# Mutating an antibody against an acyl-CoA thioester hydrolase

The antibody Fv studied here covers a patch of a Hyphomicrobiales acyl-CoA thioester hydrolase formed by two strands, the loop between them, a helix and the C-terminal tail.

Target sequence: MSGLVTFVGVAHPWMCDVMGHMNVRHYAAMFDDASFQLLGHIAGKIPDAGFGWADMRSTTEYKREVQAGDLLTIRSHVVKIGRSSLTFRQTMVGSLDGELRAVNETTTVHFDQVARRSMPLEPEMRVRAEQLLAE

Starting antibody: VH: DVQLVESGGGLVQPGGSLRLSCTVSGIIRRSNGITWVRQAPGKGLEYIGYITSSGSTRYADSVKGRFTISKDTSKNTVYLQMNSLRAEDTAVYYCARDRRALSALDLWGQGTLVTVSS VL: DIQMTQSPSTLSASVGDRVTITCQSSQNISDDSSVSWYQQKPGKAPKLLIYWDKTLQSGVPSRFSGSGSGTEFTLTISSLQPDDFATYYCAGREFGKTITFGQGTKLEIK

Structure prediction before any mutation:
């Protein structure tokens, strides 16, 4: 299993509907938390008032229901390194069975908040993202 | 530091086969690859193919089906097997480190000459 | 694949001159694609000068610069030195795909 572990968690009963299935908002929250961990690793810092990341596109595919009490692991890897953008793929699996639950793919842009425009990835960001590329 | 050294070049008859080696000193990261580029006498650079650290390969149309790239991780060596050689395959053959983060070939060997002649 | 058409084929210049070499790509160079530049001296392997259109490789003198956007890209040498007489190649590439070289520009002493 490739990628950086970017999230581990539990599908608590309060996250689930009356059928015992985790609501999609919690998948989204968990993938979002995973993306912060990935981008923090790649950038070596967290966003501030001068720059950050702006998501351009995010797609989630739900492969198998998550049930109350399930233990979850998300692994993230880089799919594409652009001039100013990164595309990464995040895979949510059951921590005990390794079986796929959901997949997220997100494209984000390195963003200059003062100038309100994209800016090129920094050289060190490119090196760290390269180390996380999947084949 | 990383160095690349090609070997195995020489004179071969049309229709023959030859195997080139690219020996890597140092560490090639999982996300980097090795690309083969050739240069016919007096001509420009021509992409041949590449291999990733995981073993995935891709080839130029001009050599697809005749050339095969493989690696032996225990020897830090990448091979270019050339079959059904033709006169137009005469060239200096380079191996180069393929940096996907740079989208460029940042380190080259010194090349090995292959001459295909009767 | 991106095709690169390079001009001129041969360029004569004197030490101290500013020289410009141009490459045209067959398709627009976007966020996912790039142009790189290489220098090759006779009997030697090529050397990377510039990647991602204009980023200077470590150890390359600052008199070299890259520029361009869309389908037209240039390599400029601001003040030609004796060591700069060589053949120059551009290359185009989409991320993770085949690299494609221009046909080369031979830079000669006038």
């Amino acid at each position: 299993m490739s990628g950086l572990v970017t999230f581990v968690g539990v599908a608590h009963p309060w996250m689930c509907d009356v059928m015992g299935h985790m609501n999609v908002r919690h998948y989204a929250a968990m993938f979002d938390d995973a993306s912060f961990q990935l981008l923090g690793h790649i950038a070596g810092k967290i966003p501030d008032a001068g720059f950050g990341w702006a998501d351009m596109r995010s797609t989630t595919e739900y492969k198998r229901e998550v049930q109350a009490g399930d233990l979850l692991t998300i692994r993230s890897h880089v799919v594409k390194i652009g001039r100013s953008s990164l595309t990464f793929r995040q895979t949510m699996v059951g921590s005990l069975d390794g079986e796929l639950r959901a997949v997220n793919e997100t494209t984000t842009v390195h963003f200059d908040q003062v100038a309100r425009r994209s800016m090129p990835l920094e050289p060190e960001m490119r090196v760290r993202a390269e180390q996380l590329l999947a084949e | 530091d990383v160095q690349l050294v090609e070997s195995g070049g020489g004179l071969v008859q049309p229709g023959g086969s030859l195997r080139l080696s690219c020996t890597v000193s140092g560490i090639i990261r999982r996300s980097n690859g090795i690309t083969w580029v050739r240069q016919a006498p007096g001509k420009g650079l021509e992409y041949i193919g590449y291999i990733t650290s995981s073993g995935s390969t891709r080839y130029a149309d001009s050599v697809k089906g005749r050339f095969t790239i493989s690696k032996d991780t225990s020897k830090n060596t990448v091979y270019l097997q050339m079959n059904s050689l033709r006169a137009e395959d005469t060239a200096v053959y380079y191996c180069a480190r393929d940096r996907r983060a740079l989208s460029a070939l940042d380190l080259w060997g010194q090349g090995t000459l292959v001459t295909v002649s009767s | 694949d991106i095709q690169m058409t390079q001009s001129p084929s041969t360029l004569s210049a004197s030490v101290g001159d500013r020289v410009t070499i141009t490459c045209q790509s067959s398709q627009n160079i976007s966020d996912d694609s790039s142009v790189s530049w290489y220098q090759q001296k006779p009997g030697k392997a090529p050397k990377l000068l510039i990647y991602w259109d204009k980023t200077l490789q470590s150890g390359v003198p600052s008199r070299f610069s890259g520029s361009g956007s869309g389908t037209e890209f240039t390599l400029t040498i601001s003040s030609l030195q004796p060591d700069d007489f060589a053949t120059y190649y551009c290359a185009g590439r989409e991320f993770g795909k085949t690299i494609t070289f221009g046909q080369g520009t031979k830079l000669e002493i006038k």

All structures and binding changes here are computed predictions, not measurements. Numbering is sequential along each chain, and antibody residues are marked heavy-chain or light-chain. Each candidate is built on the baseline, the best design so far.

## Heavy-chain Arg99 to Ser

Problem: Heavy-chain Arg99 forms a salt bridge with target Glu130. What happens when it becomes serine?

Solution: Predicted affinity decreases, and the baseline stays. Serine hydrogen-bonds to Glu130 and heavy-chain Arg29 picks up a salt bridge to it, apparently without making up for the original pairing.

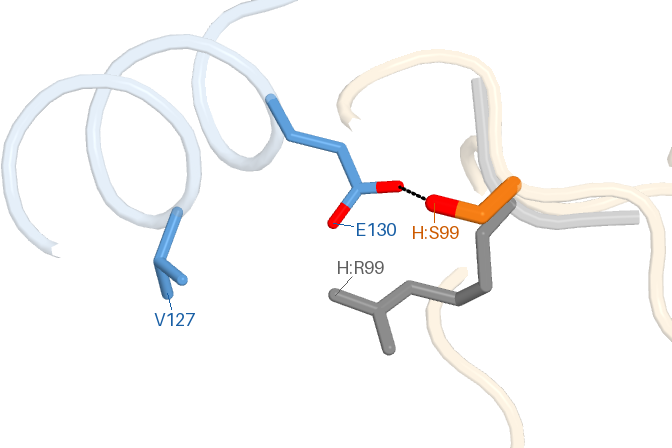
Heavy-chain Arg99 to Ser beside target Val127 and Glu130, with the old side chain gray, the new one orange and target residues blue. Dashes in these pictures mark polar contacts in a single prediction; the text goes by what most predictions agree on, which may be fewer bonds.

## Heavy-chain Arg100 to Val

Problem: Heavy-chain Arg100 touches target Leu133, pairs with Glu135 and hydrogen-bonds through its backbone to Glu130. How does valine compare?

Solution: Predicted affinity is essentially unchanged, so arginine stays. Valine keeps only the Leu133 contact, suggesting that the polar contacts add little here.

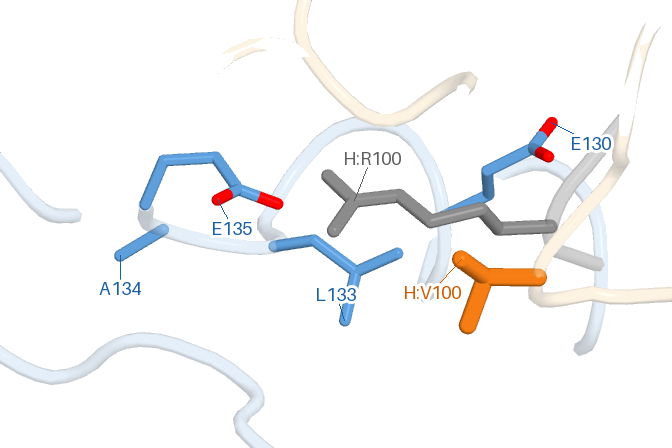
Heavy-chain Arg100 to Val beside target Glu130, Leu133, Ala134 and Glu135.

## Heavy-chain Ser31 to Ala, light-chain Phe95 to Trp

Problem: Heavy-chain Ser31 touches target Glu130 and Leu133, hydrogen-bonding to the Glu130 backbone. Light-chain Phe95 rests against target Lys80, Ile81 and Leu133. What do alanine and tryptophan do?

Solution: This candidate comes out ahead in the prediction and becomes the baseline. Both positions keep their neighbors, though the hydrogen bond disappears. The larger ring may cover its patch better, but neither mutation is tested alone.

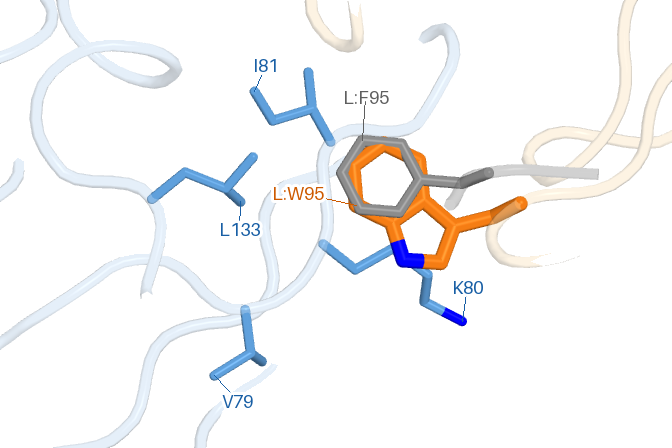
Light-chain Phe95 to Trp beside target Val79, Lys80, Ile81 and Leu133.

## Heavy-chain Arg100 to Phe, light-chain Ser33 to Gln and Asp53 to His

Problem: Heavy-chain Arg100 contacts target Glu130 and Leu133. Target Arg83 hydrogen-bonds to the light-chain Ser33 backbone and pairs with light-chain Asp53. How do phenylalanine, glutamine and histidine fare?

Solution: The candidate is predicted to bind worse and is dropped. Phenylalanine preserves its position's contacts, but Arg83 loses its salt bridge and its bonds to light-chain positions 30 and 33, and now lies near positive light-chain Lys54. That disruption is the likeliest cause.

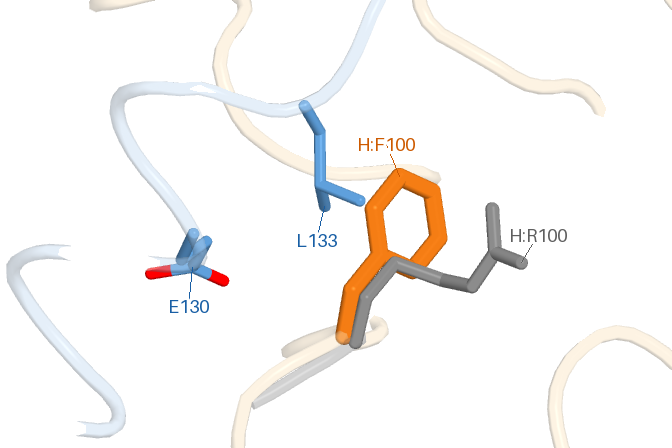
Heavy-chain Arg100 to Phe beside target Glu130 and Leu133.

## Light-chain Ile29 to Phe

Problem: Light-chain Ile29 only grazes target Arg83. What does phenylalanine change?

Solution: The prediction is about level, and the baseline holds. The ring also just brushes Arg83. Elsewhere, heavy-chain Arg100 regains a salt bridge with target Glu135, seemingly to little effect.

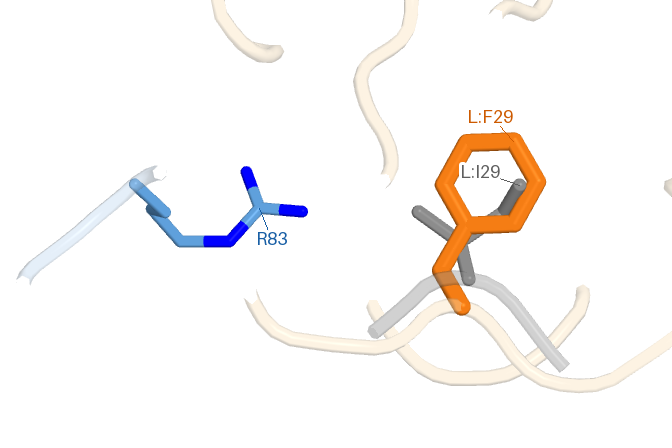
Light-chain Ile29 to Phe beside target Arg83.

## Light-chain Ser33 to Phe

Problem: Light-chain Ser33 hydrogen-bonds to target Arg83 through its backbone. What follows when it becomes phenylalanine?

Solution: Predicted affinity increases, and the mutation is carried forward. The backbone bond persists, while light-chain Ile29 settles against target Arg83, light-chain Trp95 reaches target Val79, and heavy-chain Arg100 pairs with target Glu135. The ring gains no target contact itself, so it may help by shaping its loop.

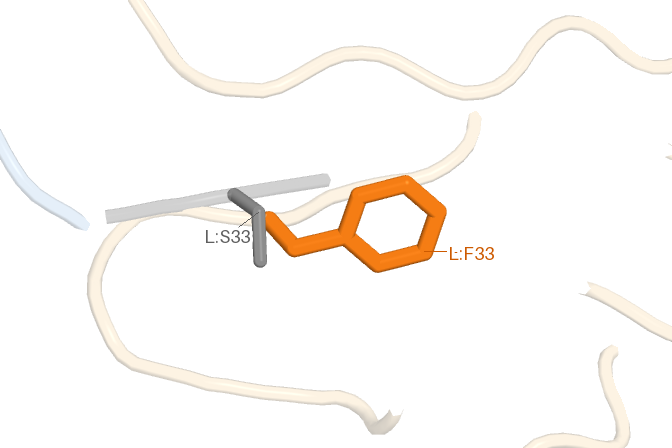
Light-chain Ser33 to Phe, with no target residue close enough to draw.

## Heavy-chain Arg99 to Lys, light-chain Ser34 to Ala

Problem: Heavy-chain Arg99 lies against target Glu130 in a salt bridge, and light-chain Ser34 skims target Arg83. How do lysine and alanine compare?

Solution: They come out behind in the prediction and are discarded. Lysine keeps the bridge, alanine has no stable contact, and light-chain Trp95 loses a hydrogen bond to the target Ile81 backbone. The contacts do not reveal which mutation is responsible.

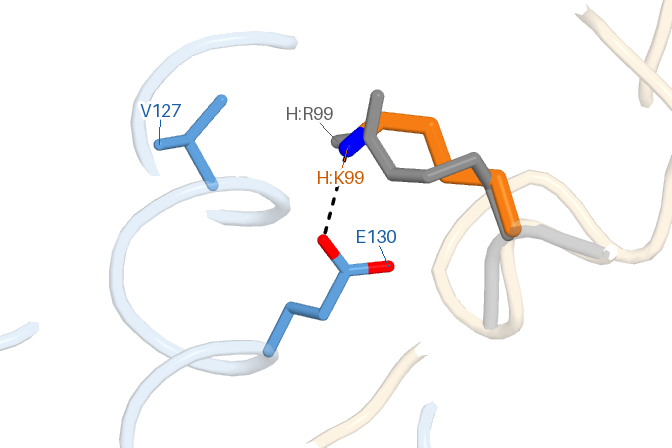
Heavy-chain Arg99 to Lys beside target Val127 and Glu130.

## Light-chain Asp31 to Leu

Problem: Light-chain Asp31 sits against target Gly82 and Arg83, hydrogen-bonding to the backbone from Arg83 to Ser85 and to the Ser85 side chain. What does leucine do here?

Solution: Predicted affinity decreases sharply, so aspartate stays. Leucine hardly reaches Arg83, and light-chain Ile29 and Ser30 lose their hold on it too. A carboxylate can accept hydrogen bonds from a loop's backbone amides, which leucine cannot, so the aspartate probably anchors this region.

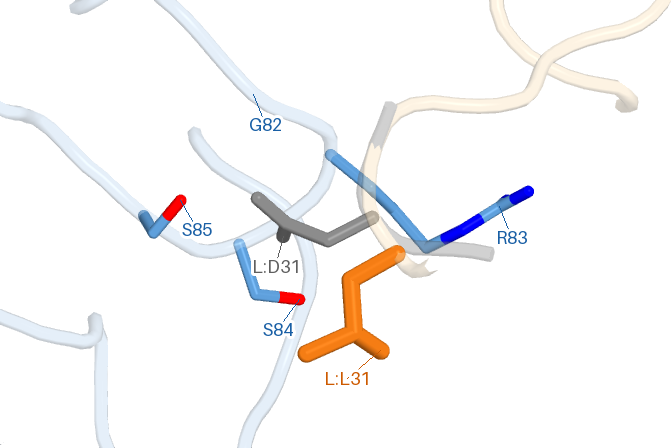
Light-chain Asp31 to Leu beside target Gly82, Arg83, Ser84 and Ser85.

## Heavy-chain Arg99 to Ser and Arg100 to His

Problem: These heavy-chain arginines pair with target Glu130 and Glu135, respectively. What if serine and histidine replace them?

Solution: The candidate is predicted to bind worse and is set aside. Both positions hydrogen-bond to Glu130, and histidine touches Glu130 and Leu133, but the salt bridges vanish. The earlier single mutations point to heavy-chain Arg99 as the costlier loss.

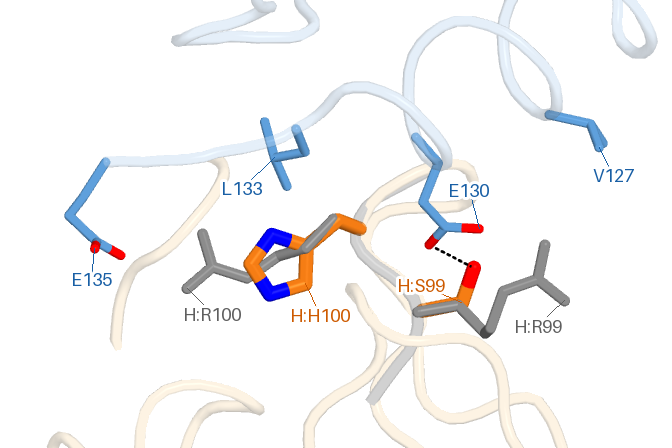
Heavy-chain Arg99 to Ser and Arg100 to His beside target Val127, Glu130, Leu133 and Glu135.

## Heavy-chain Asn32 to Ser

Problem: Heavy-chain Asn32 lightly brushes target Glu130. How does serine fare?

Solution: Predicted binding stays about the same, and asparagine remains. Serine makes no lasting contact, but there was probably little to lose.

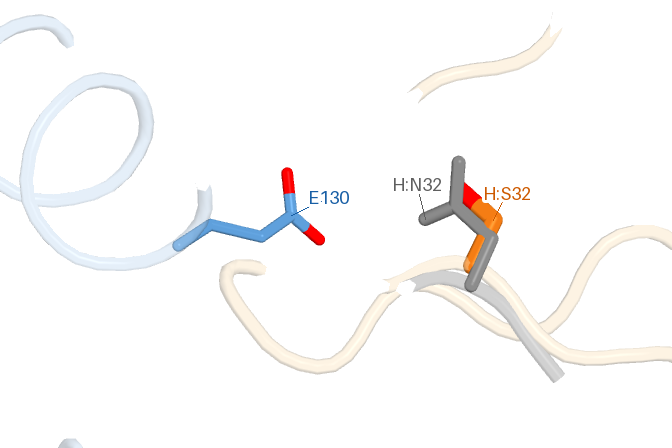
Heavy-chain Asn32 to Ser beside target Glu130.

## Heavy-chain Arg99 to Lys, light-chain Ser30 to Glu and Asp31 to Tyr

Problem: Heavy-chain Arg99 pairs with target Glu130, while light-chain Ser30 and Asp31 hydrogen-bond to the target's Arg83 loop. What do lysine, glutamate and tyrosine bring?

Solution: The candidate falls far behind in the prediction and is dropped. Its modelled placement is too uncertain to read contacts from. Given the leucine result, losing light-chain Asp31 is a plausible cause.

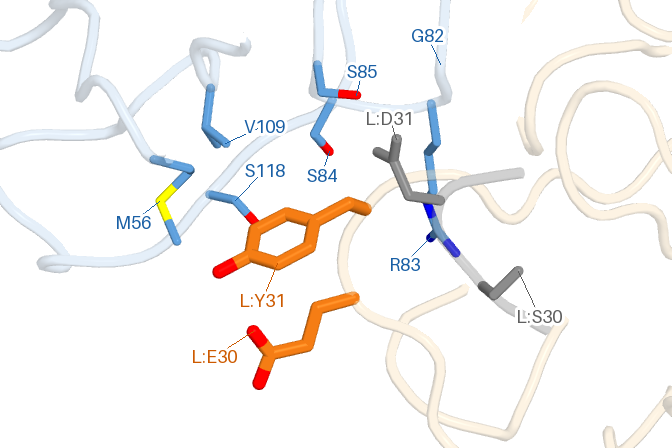
Light-chain Ser30 to Glu and Asp31 to Tyr, with target residues including Gly82, Arg83, Ser84 and Ser85.

## Heavy-chain Ser56 to Asn

Problem: Heavy-chain Ser56 has no consistent target contact. What does asparagine change?

Solution: Predicted affinity holds roughly steady, and the baseline stands. Asparagine just reaches target Glu135, probably too lightly to matter.

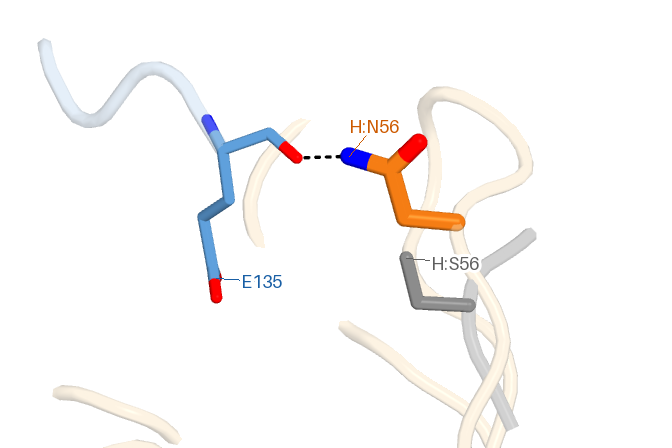
Heavy-chain Ser56 to Asn beside target Glu135.

## Light-chain Ile29 to Gly and Ser34 to Glu

Problem: Light-chain Ile29 leans on target Arg83, which light-chain Ser34 grazes. How do glycine and glutamate compare?

Solution: The candidate is predicted to bind far worse and is discarded. Glycine loses contact, while glutamate touches Arg83 and forms a salt bridge with target Arg126. Heavy-chain Ala101 stops resting on Arg126, and heavy-chain Arg100 loses target Glu130 and Leu133. The new charge may displace this heavy-chain loop, or glycine may loosen its own.

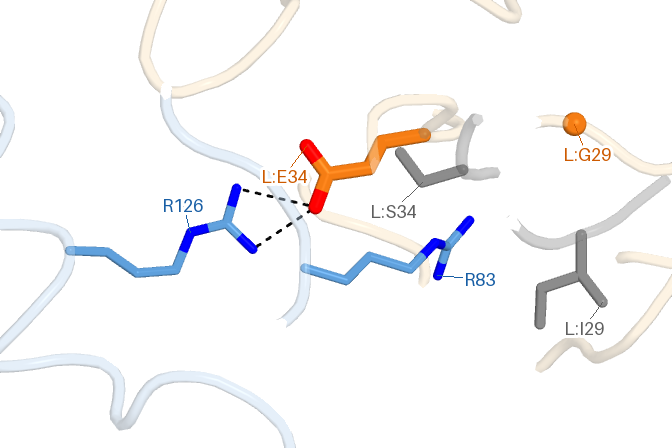
Light-chain Ile29 to Gly and Ser34 to Glu beside target Arg83 and Arg126.

## Heavy-chain Arg100 to Asn, light-chain Asp32 to Gln and Trp52 to Tyr

Problem: Heavy-chain Arg100 pairs with target Glu135, and light-chain Asp32 with target Lys80. Light-chain Trp52 covers target Gly82, Arg83 and Arg126. What happens with asparagine, glutamine and tyrosine?

Solution: Predicted affinity decreases greatly, leaving the baseline in place. Both salt bridges disappear, and tyrosine hydrogen-bonds to Arg126 but leaves Gly82. Since heavy-chain position 100 tolerates valine, the light-chain mutations seem likelier causes.

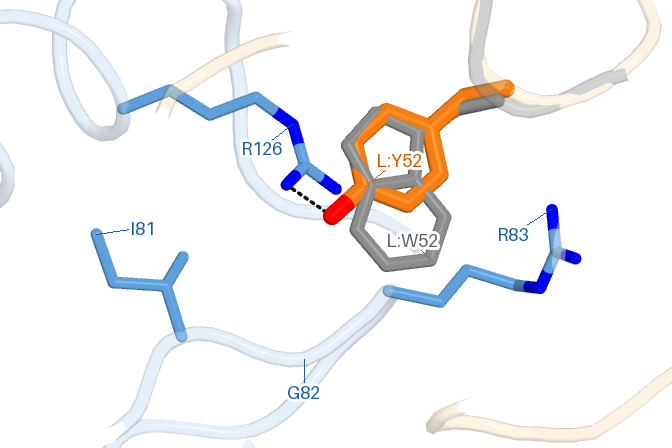
Light-chain Trp52 to Tyr beside target Ile81, Gly82, Arg83 and Arg126.

## Heavy-chain Ser103 to Arg, light-chain Ile29 to Lys and Thr98 to Gly

Problem: Heavy-chain Ser103 and light-chain Thr98 lack stable target contacts, while light-chain Ile29 touches target Arg83. What do these mutations do together?

Solution: The candidate is predicted to bind better and becomes the baseline. Heavy-chain Arg103 hydrogen-bonds to the target Ile81 backbone, and light-chain Trp95 shifts its bond from there to target Val79. Lysine touches Arg83 despite their like charges, and glycine makes no stable contact. The arginine's reach may explain the gain, but no candidate isolates it.

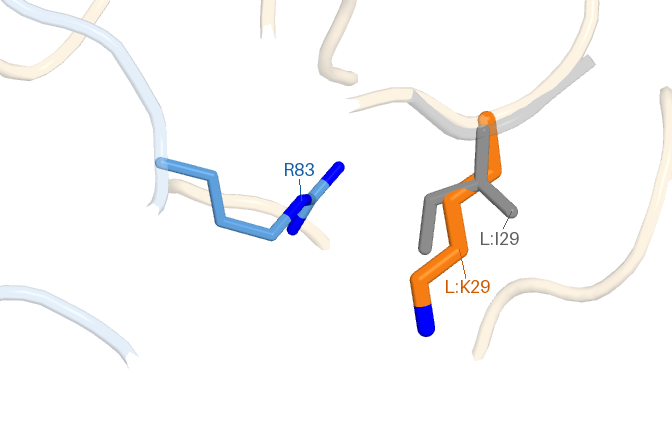
Light-chain Ile29 to Lys beside target Arg83.

## The resulting design

This last baseline is the best overall, predicted to bind far better than the start. It carries heavy-chain Ser31 to Ala and Ser103 to Arg, with light-chain Ile29 to Lys, Ser33 to Phe, Phe95 to Trp and Thr98 to Gly.

Final sequence: VH: DVQLVESGGGLVQPGGSLRLSCTVSGIIRRANGITWVRQAPGKGLEYIGYITSSGSTRYADSVKGRFTISKDTSKNTVYLQMNSLRAEDTAVYYCARDRRALRALDLWGQGTLVTVSS VL: DIQMTQSPSTLSASVGDRVTITCQSSQNKSDDFSVSWYQQKPGKAPKLLIYWDKTLQSGVPSRFSGSGSGTEFTLTISSLQPDDFATYYCAGREWGKGITFGQGTKLEIK

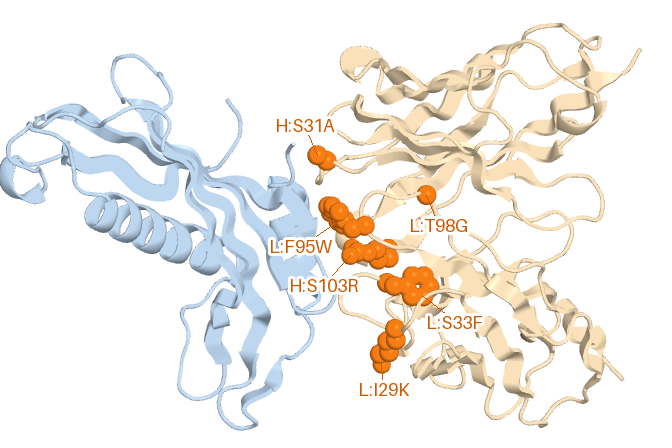
The final complex, with the target pale blue, the antibody pale orange and mutated side chains as orange spheres.

## What this target wants

The predictions most clearly favor aspartate at light-chain 31, hydrogen-bonded to the target's Arg83 to Ser85 stretch. Single mutations also support arginine at heavy-chain 99, facing target Glu130, and phenylalanine at light-chain 33.

With less certainty, combined mutations favor acidic residues at light-chain 32 and 53 opposite target Lys80 and Arg83, tryptophans at light-chain 52 and 95 over target Gly82 and Ile81, and a long hydrogen-bond donor at heavy-chain 103.

The predictions argue against hydrophobic or bulky residues at light-chain 31, and against combining glycine at light-chain 29 with glutamate at 34. They do not reliably reward an added salt bridge, especially when neighboring contacts are lost with it.